A glutamate on a helix of acetylacetone-cleaving enzyme, the target here, sits ringed by the starting minibinder's hydrogen-bond donors and nonpolar side chains. Beside it, glycine and alanines form a smooth helical face.

Target sequence: MDYCNKKHTAEEYVKISDNNYVPFPEAFSDGGITWQLLHSSPETSSWTAIFNCPAGSSFASHIHAGPGEYFLTKGKMEVRGGEQEGGSTAYAPSYGFESSGALHGKTFFPVESQFYMTFLGPLNFIDDNGKVIASIGWAEAQGAWLATKNEAA

Starting binder: MSRLERIAKRVASLLTPEQREKFYKYLSKKDFDDDEDFFYFIFLVGMFLKKNKIKNEKILDILAEEAEEFYREHGLPSNPYFLPLLRLKYMKR

In silico complex, binder last:
């Protein structure tokens, strides 16, 4: 059976609603980041989500296994430690691109921020030695978001 | 018997009678599609373990084994870090 031939229904239109945000896993974040999965695609191995990032919040260290494109709608995002550590800071409104293999020591939000992103592959979370310890692709994102959302309801 | 019913039985075999009754009640609230809801179902089982403070890692091994079978059967890329993901999400101290 070829899973990619199954009906992969995402609504043609997905309304962004405060009620659909759930906590992002604390194993991979700090400071109360919440998220809503907007689309997942087995056919393209991609997934799209929108994130609400409180001031002082962060994502744990990770590698983008495939490229990704994001749009920062609010606030600012410090990538790879910000400019002080040789990284960069994105300011809303802005578009950003993450190369396949991009390594992020930490993604930090000094002020309340929001962005959405399409991931063309999994996020590989890493330990302090750069060893991959968990991988979240379209399937894991779909399962985890749905399970968390339905438990909160 | 559906795939998800079979997985539920494997998990239930490692639960106490009281936990098993709660487990089946927890799952009965949903009408699962065997393929489209596979990962949703797997993560719901993980959440049940966490919510009920069940520290049986053999259950996570079953879930990861079933996920590996699902990847293979459907021609999807395997995720060798699926079991570590489950441990980080659901066996947190």
């Amino acid at each position: 059976m070829d899973y990619c031939n199954k009906k992969h229904t995402a609504e043609e239109y997905v309304k962004i609603s405060d009620n659909n945000y759930v906590p992002f896993p604390e194993a991979f974040s700090d400071g109360g980041i919440t998220w809503q999965l907007l689309h997942s695609s087995p056919e393209t191995s991609s997934w799209t989500a929108i994130f609400n990032c409180p001031a002082g919040s962060s994502f744990a260290s990770h590698i983008h296994a495939g490229p990704g494109e994001y749009f920062l709608t609010k606030g600012k995002m410090e990538v790879r430690g910000g400019e002080q550590e040789g990284g960069s800071t994105a300011y809303a409104p802005s578009y950003g691109f993450e190369s396949s293999g991009a390594l992020h020591g930490k993604t930090f939000f000094p002020v309340e921020s929001q962005f959405y992103m399409t991931f063309l592959g999994p996020l590989n979370f890493i330990d302090d030695n750069g060893k991959v310890i968990a991988s979240i692709g379209w399937a894991e994102a779909q399962g985890a978001w749905l399970a968390t959302k339905n438990e909160a309801a | 018997m559906s795939r998800l019913e079979r997985i539920a039985k494997r998990v239930a075999s490692l639960l106490t009678p009281e936990q098993r009754e709660k487990f089946y009640k927890y799952l009965s609230k949903k009408d699962f599609d065997d393929d489209e809801d596979f990962f949703y179902f797997i993560f719901l089982v993980g959440m049940f373990l966490k919510k009920n403070k069940i520290k049986n890692e053999k259950i996570l091994d079953i879930l990861a084994e079933e996920a590996e079978e699902f990847y293979r059967e459907h021609g999807l890329p395997s995720n060798p870090y699926f079991l570590p993901l489950l441990r980080l999400k659901y066996m947190k101290r």

Nothing here is measured; every structure and outcome is a computed prediction. Each mutant is built from, and compared with, the best design so far, called the template. All changes are in the binder.

The likely effect of changing leucine 44 to histidine, in helix 3, is that binding gets much weaker. Leu44 rests against the target's Ala147, and a polar ring probably suits that methyl group poorly. The mutant cannot be placed reliably, so its contacts are unknown.

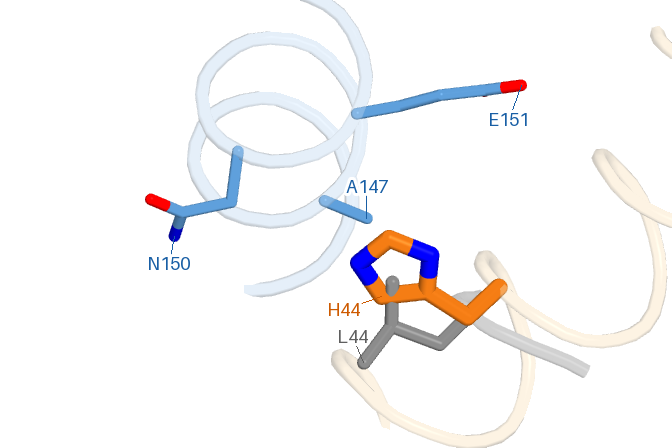
Leucine 44 (gray) to histidine (orange), with target Ala147, Asn150 and Glu151 (blue). In every panel, a dashed line is a polar contact in that particular model; the discussion ignores those that don't recur across predictions.

Owing to glutamate 36 to threonine, phenylalanine 43 to leucine and histidine 74 to tyrosine, the complex is predicted to weaken. In helix 3, Glu36 only grazes the target, while Phe43 covers target Glu140, Gly143 and Ala144. His74, in helix 4, meets target Met1. Losing a flat ring from a flat surface may hurt, but no dependable arrangement emerges and no change is isolated.

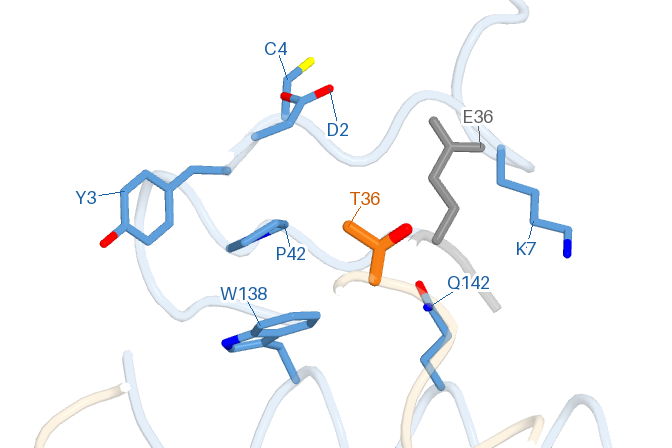
Glutamate 36 to threonine, with target Tyr3, Lys7 and Gln142.

The mutant with phenylalanines 39 and 43 changed to histidine and tyrosine 71 to tryptophan, modelled against the target, shows a large loss in affinity. The phenylalanines cover the target helix around Ala139 and Gly143, and Tyr71, in helix 4, hydrogen-bonds to target Glu140. Added polarity or bulk could be responsible, though the new geometry is uncertain.

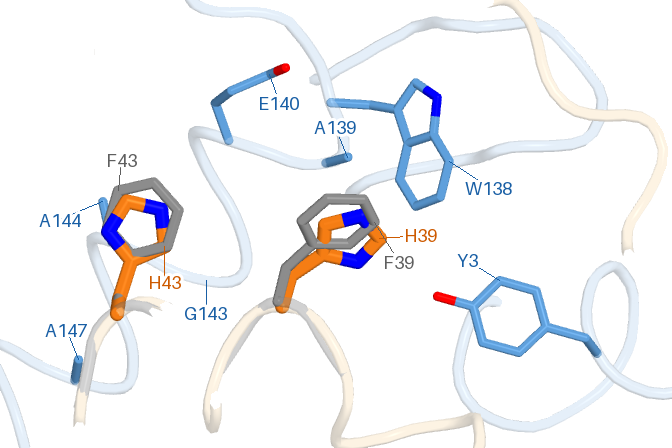
Phenylalanines 39 and 43 to histidine, with target Ala139, Glu140, Gly143 and Ala144.

Following asparagine 79 to aspartate, tyrosine 81 to tryptophan and phenylalanine 82 to alanine, the binder is expected to bind far more weakly. From a loop, Asn79 hydrogen-bonds to the target's Glu140 and Ser135 backbone, while Tyr81 lies along the target strand. Phe82, in helix 5, leans on that same glutamate. Aspartate plausibly sets like charges together and alanine removes packing, but there is no trustworthy structure to check.

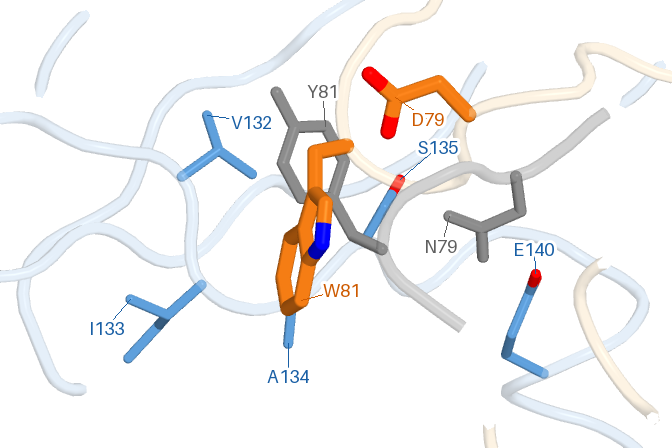
Asparagine 79 to aspartate and tyrosine 81 to tryptophan, with target Val132, Ser135 and Glu140.

The proline 84 to asparagine mutant gains a great deal of predicted affinity. In helix 5, proline hardly reaches the target's Ile133, whereas asparagine hydrogen-bonds to its backbone. An amide can satisfy an exposed strand edge, which apparently outweighs His74 leaving target Met1 and Leu85 leaving target Glu140. This mutant becomes the template.

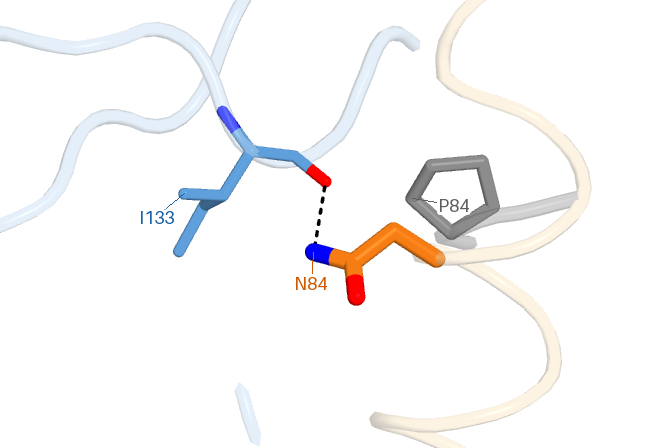
Proline 84 to asparagine, with target Ile133.

The likely effect of tyrosine 40 to valine, in helix 3, is that binding gets neither stronger nor weaker. Valine keeps the packing against target Leu146 and Ala147 but gives up Asn150, hydrogen bond included, suggesting that this bond adds little. The template keeps tyrosine.

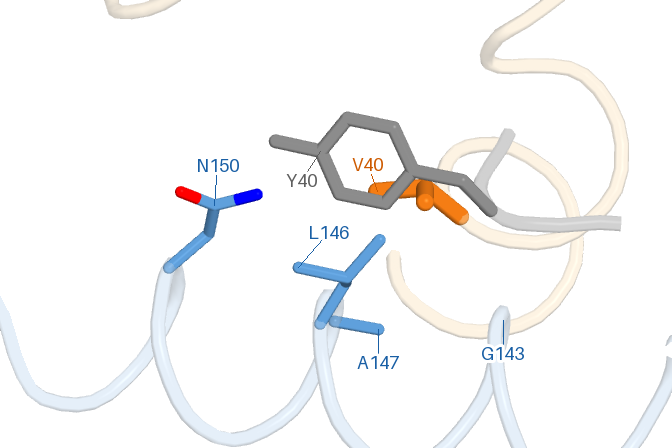
Tyrosine 40 to valine, with target Leu146, Ala147 and Asn150.

Owing to lysine 30 to phenylalanine, the modelled complex strengthens greatly. This loop lysine only brushes target Asn150; the ring packs against both Asn150 and Glu151, and binder Leu44 now reaches Glu151 too. Even polar residues offer carbon surface, which a rigid ring probably covers better. Phe30 is carried forward.

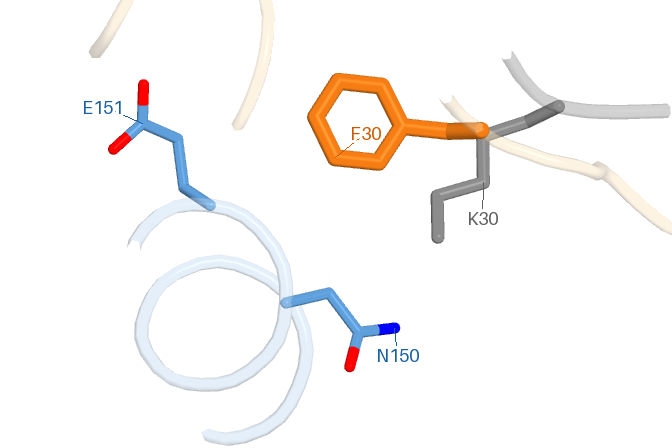
Lysine 30 to phenylalanine, with target Asn150 and Glu151.

Leucine 76 to tyrosine, modelled against the target, gives a loss in affinity. Either loop residue touches target Trp138, but binder Tyr71 loses its packing against target Glu140. The two tyrosines may crowd each other. The template is unchanged.

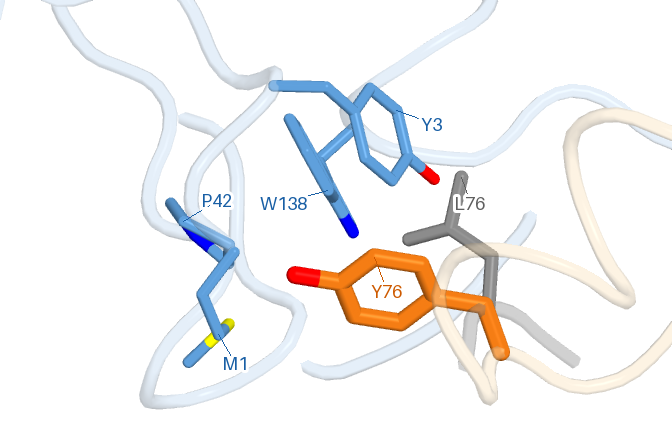
Leucine 76 to tyrosine, with target Pro42 and Trp138.

Following phenylalanine 30 to tyrosine, phenylalanine 39 to methionine and lysine 89 to phenylalanine, the binder is predicted to bind more weakly. Tyr30 loses target Glu151, Met39 trades target Glu140 for Gly143, and Tyr71 stops packing against Glu140. In helix 5, Phe89 settles on target Pro25 and Phe28, and Leu85 regains Glu140. These gains apparently fall short, though no single change can be blamed.

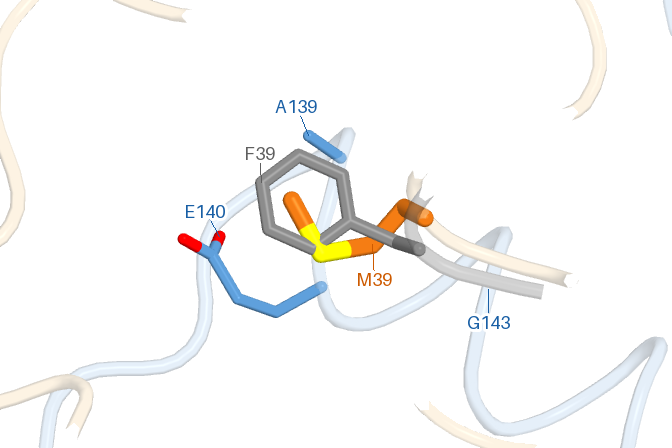
Phenylalanine 39 to methionine, with target Ala139, Glu140 and Gly143.

The mutant combining tyrosine 71 to methionine, leucine 76 to tyrosine and lysine 89 to methionine gains predicted affinity. Met71 exchanges the hydrogen bond to target Glu140 for packing against Trp138. Tyr76 spans target Pro42 and Trp138, Met89 meets target Pro25, and Leu85 returns to Glu140. Since Tyr76 alone is unfavorable, flexible Met71 may make room for it, although Met89 could also contribute. All three enter the template.

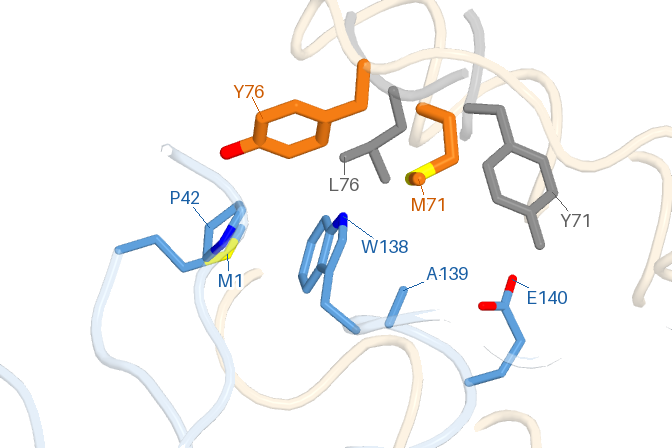
Tyrosine 71 to methionine and leucine 76 to tyrosine, with target Pro42, Trp138 and Glu140.

Changing aspartate 33 to glycine likely leaves binding about as strong as before. The loop loses its salt bridge to target Lys6, perhaps cheaply because water competes for such charges. Asp33 stays.

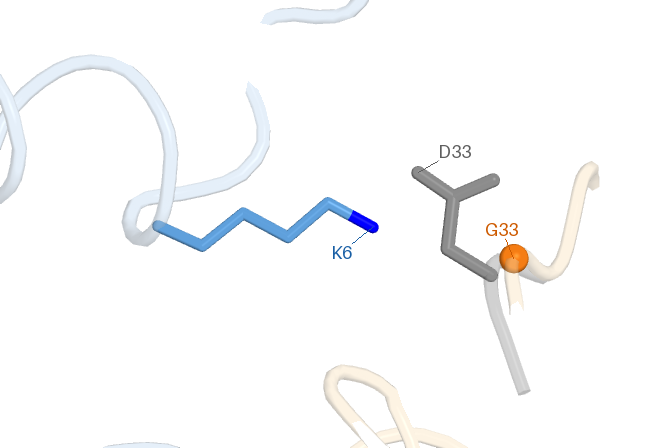
Aspartate 33 to glycine, with target Lys6.

With methionine 47 changed to leucine, in helix 3, the complex is expected to hold as before. Leucine keeps target Ala147 and Glu151 but misses Thr148, a contact that seems dispensable. The template retains methionine.

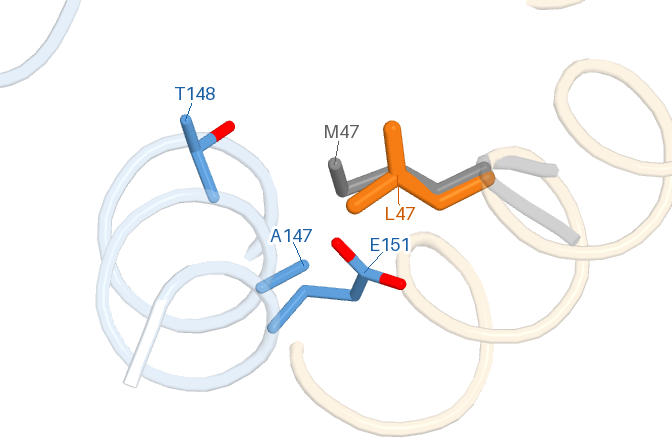
Methionine 47 to leucine, with target Ala147, Thr148 and Glu151.

Aspartate 35 to methionine, methionine 71 to phenylalanine and leucine 88 to alanine, modelled together, give a loss in affinity. Met35, in helix 3, merely skims target Tyr3, where aspartate has no lasting contact. Phe71 shifts from target Trp138 to Ala139. In helix 5, Ala88 keeps target Phe28 but loses Ile133, and Asn84's hydrogen bond disappears. Leu88 may brace that bond, but the changes are not tested separately.

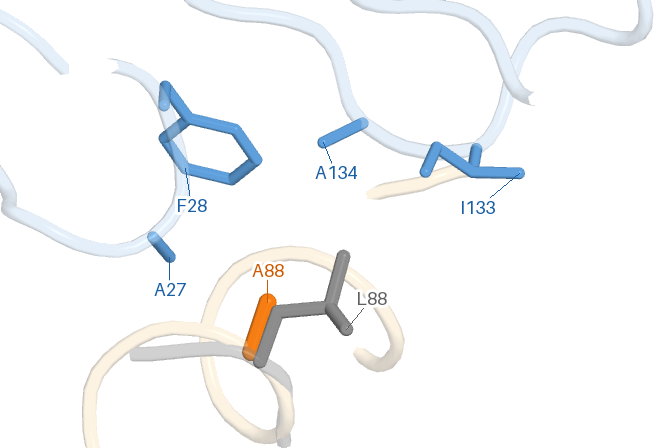
Leucine 88 to alanine, with target Phe28 and Ile133.

Following lysine 51 to arginine, in helix 3, the binder is predicted to bind about as strongly as before. Both form a salt bridge with target Glu151, so either positive group seems to serve. Lysine remains.

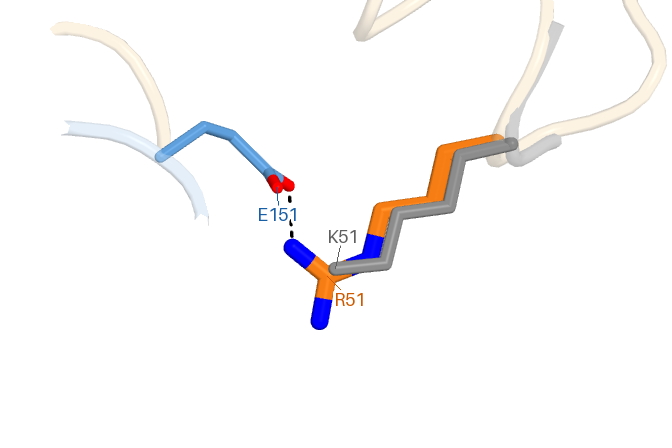
Lysine 51 to arginine, with target Glu151.

The phenylalanine 39 to methionine mutant roughly keeps its predicted affinity. Methionine still covers target Ala139, suggesting that a ring is optional here, although binder Met71 slips off target Trp138. The change is not adopted.

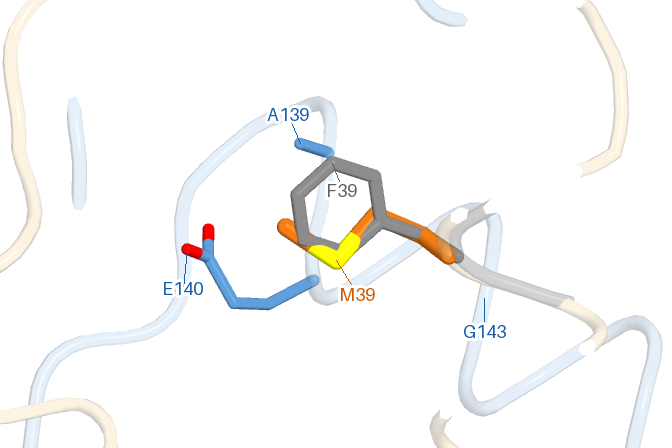
Phenylalanine 39 to methionine, with target Ala139, Glu140 and Gly143.

The best design overall carries Phe30, Met71, Tyr76, Asn84 and Met89, and is predicted to bind far better than the start.

Final binder: MSRLERIAKRVASLLTPEQREKFYKYLSKFDFDDDEDFFYFIFLVGMFLKKNKIKNEKILDILAEEAEEFMREHGYPSNPYFLNLLRLMYMKR

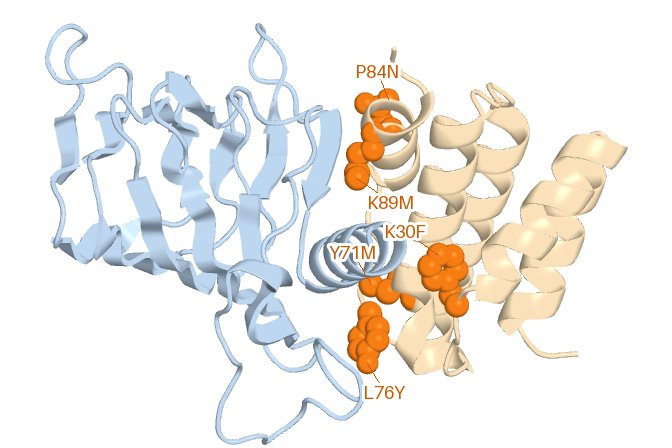
The final complex, with the target pale blue, the binder pale orange and changed side chains as orange spheres.

The predictions favor nonpolar cover for the target helix from Ala139 to Ala147, supplied by binder Phe43 and Leu44, with some freedom of shape at positions 39, 40 and 47. The largest gains come at the edges: Asn84 bonding to the target's Ile133 backbone, and Phe30 lying over target Asn150 and Glu151. Met71, Tyr76 and Met89 are favored as a set, against target Trp138, Pro42 and Pro25.

They disfavor histidine at binder position 44, and Tyr76 alongside Tyr71. Less certainly, because the evidence comes from combined changes, they favor keeping a neutral hydrogen-bond donor at 79, rings at 43 and 82 around target Glu140, and a full-sized hydrophobic side chain at 88.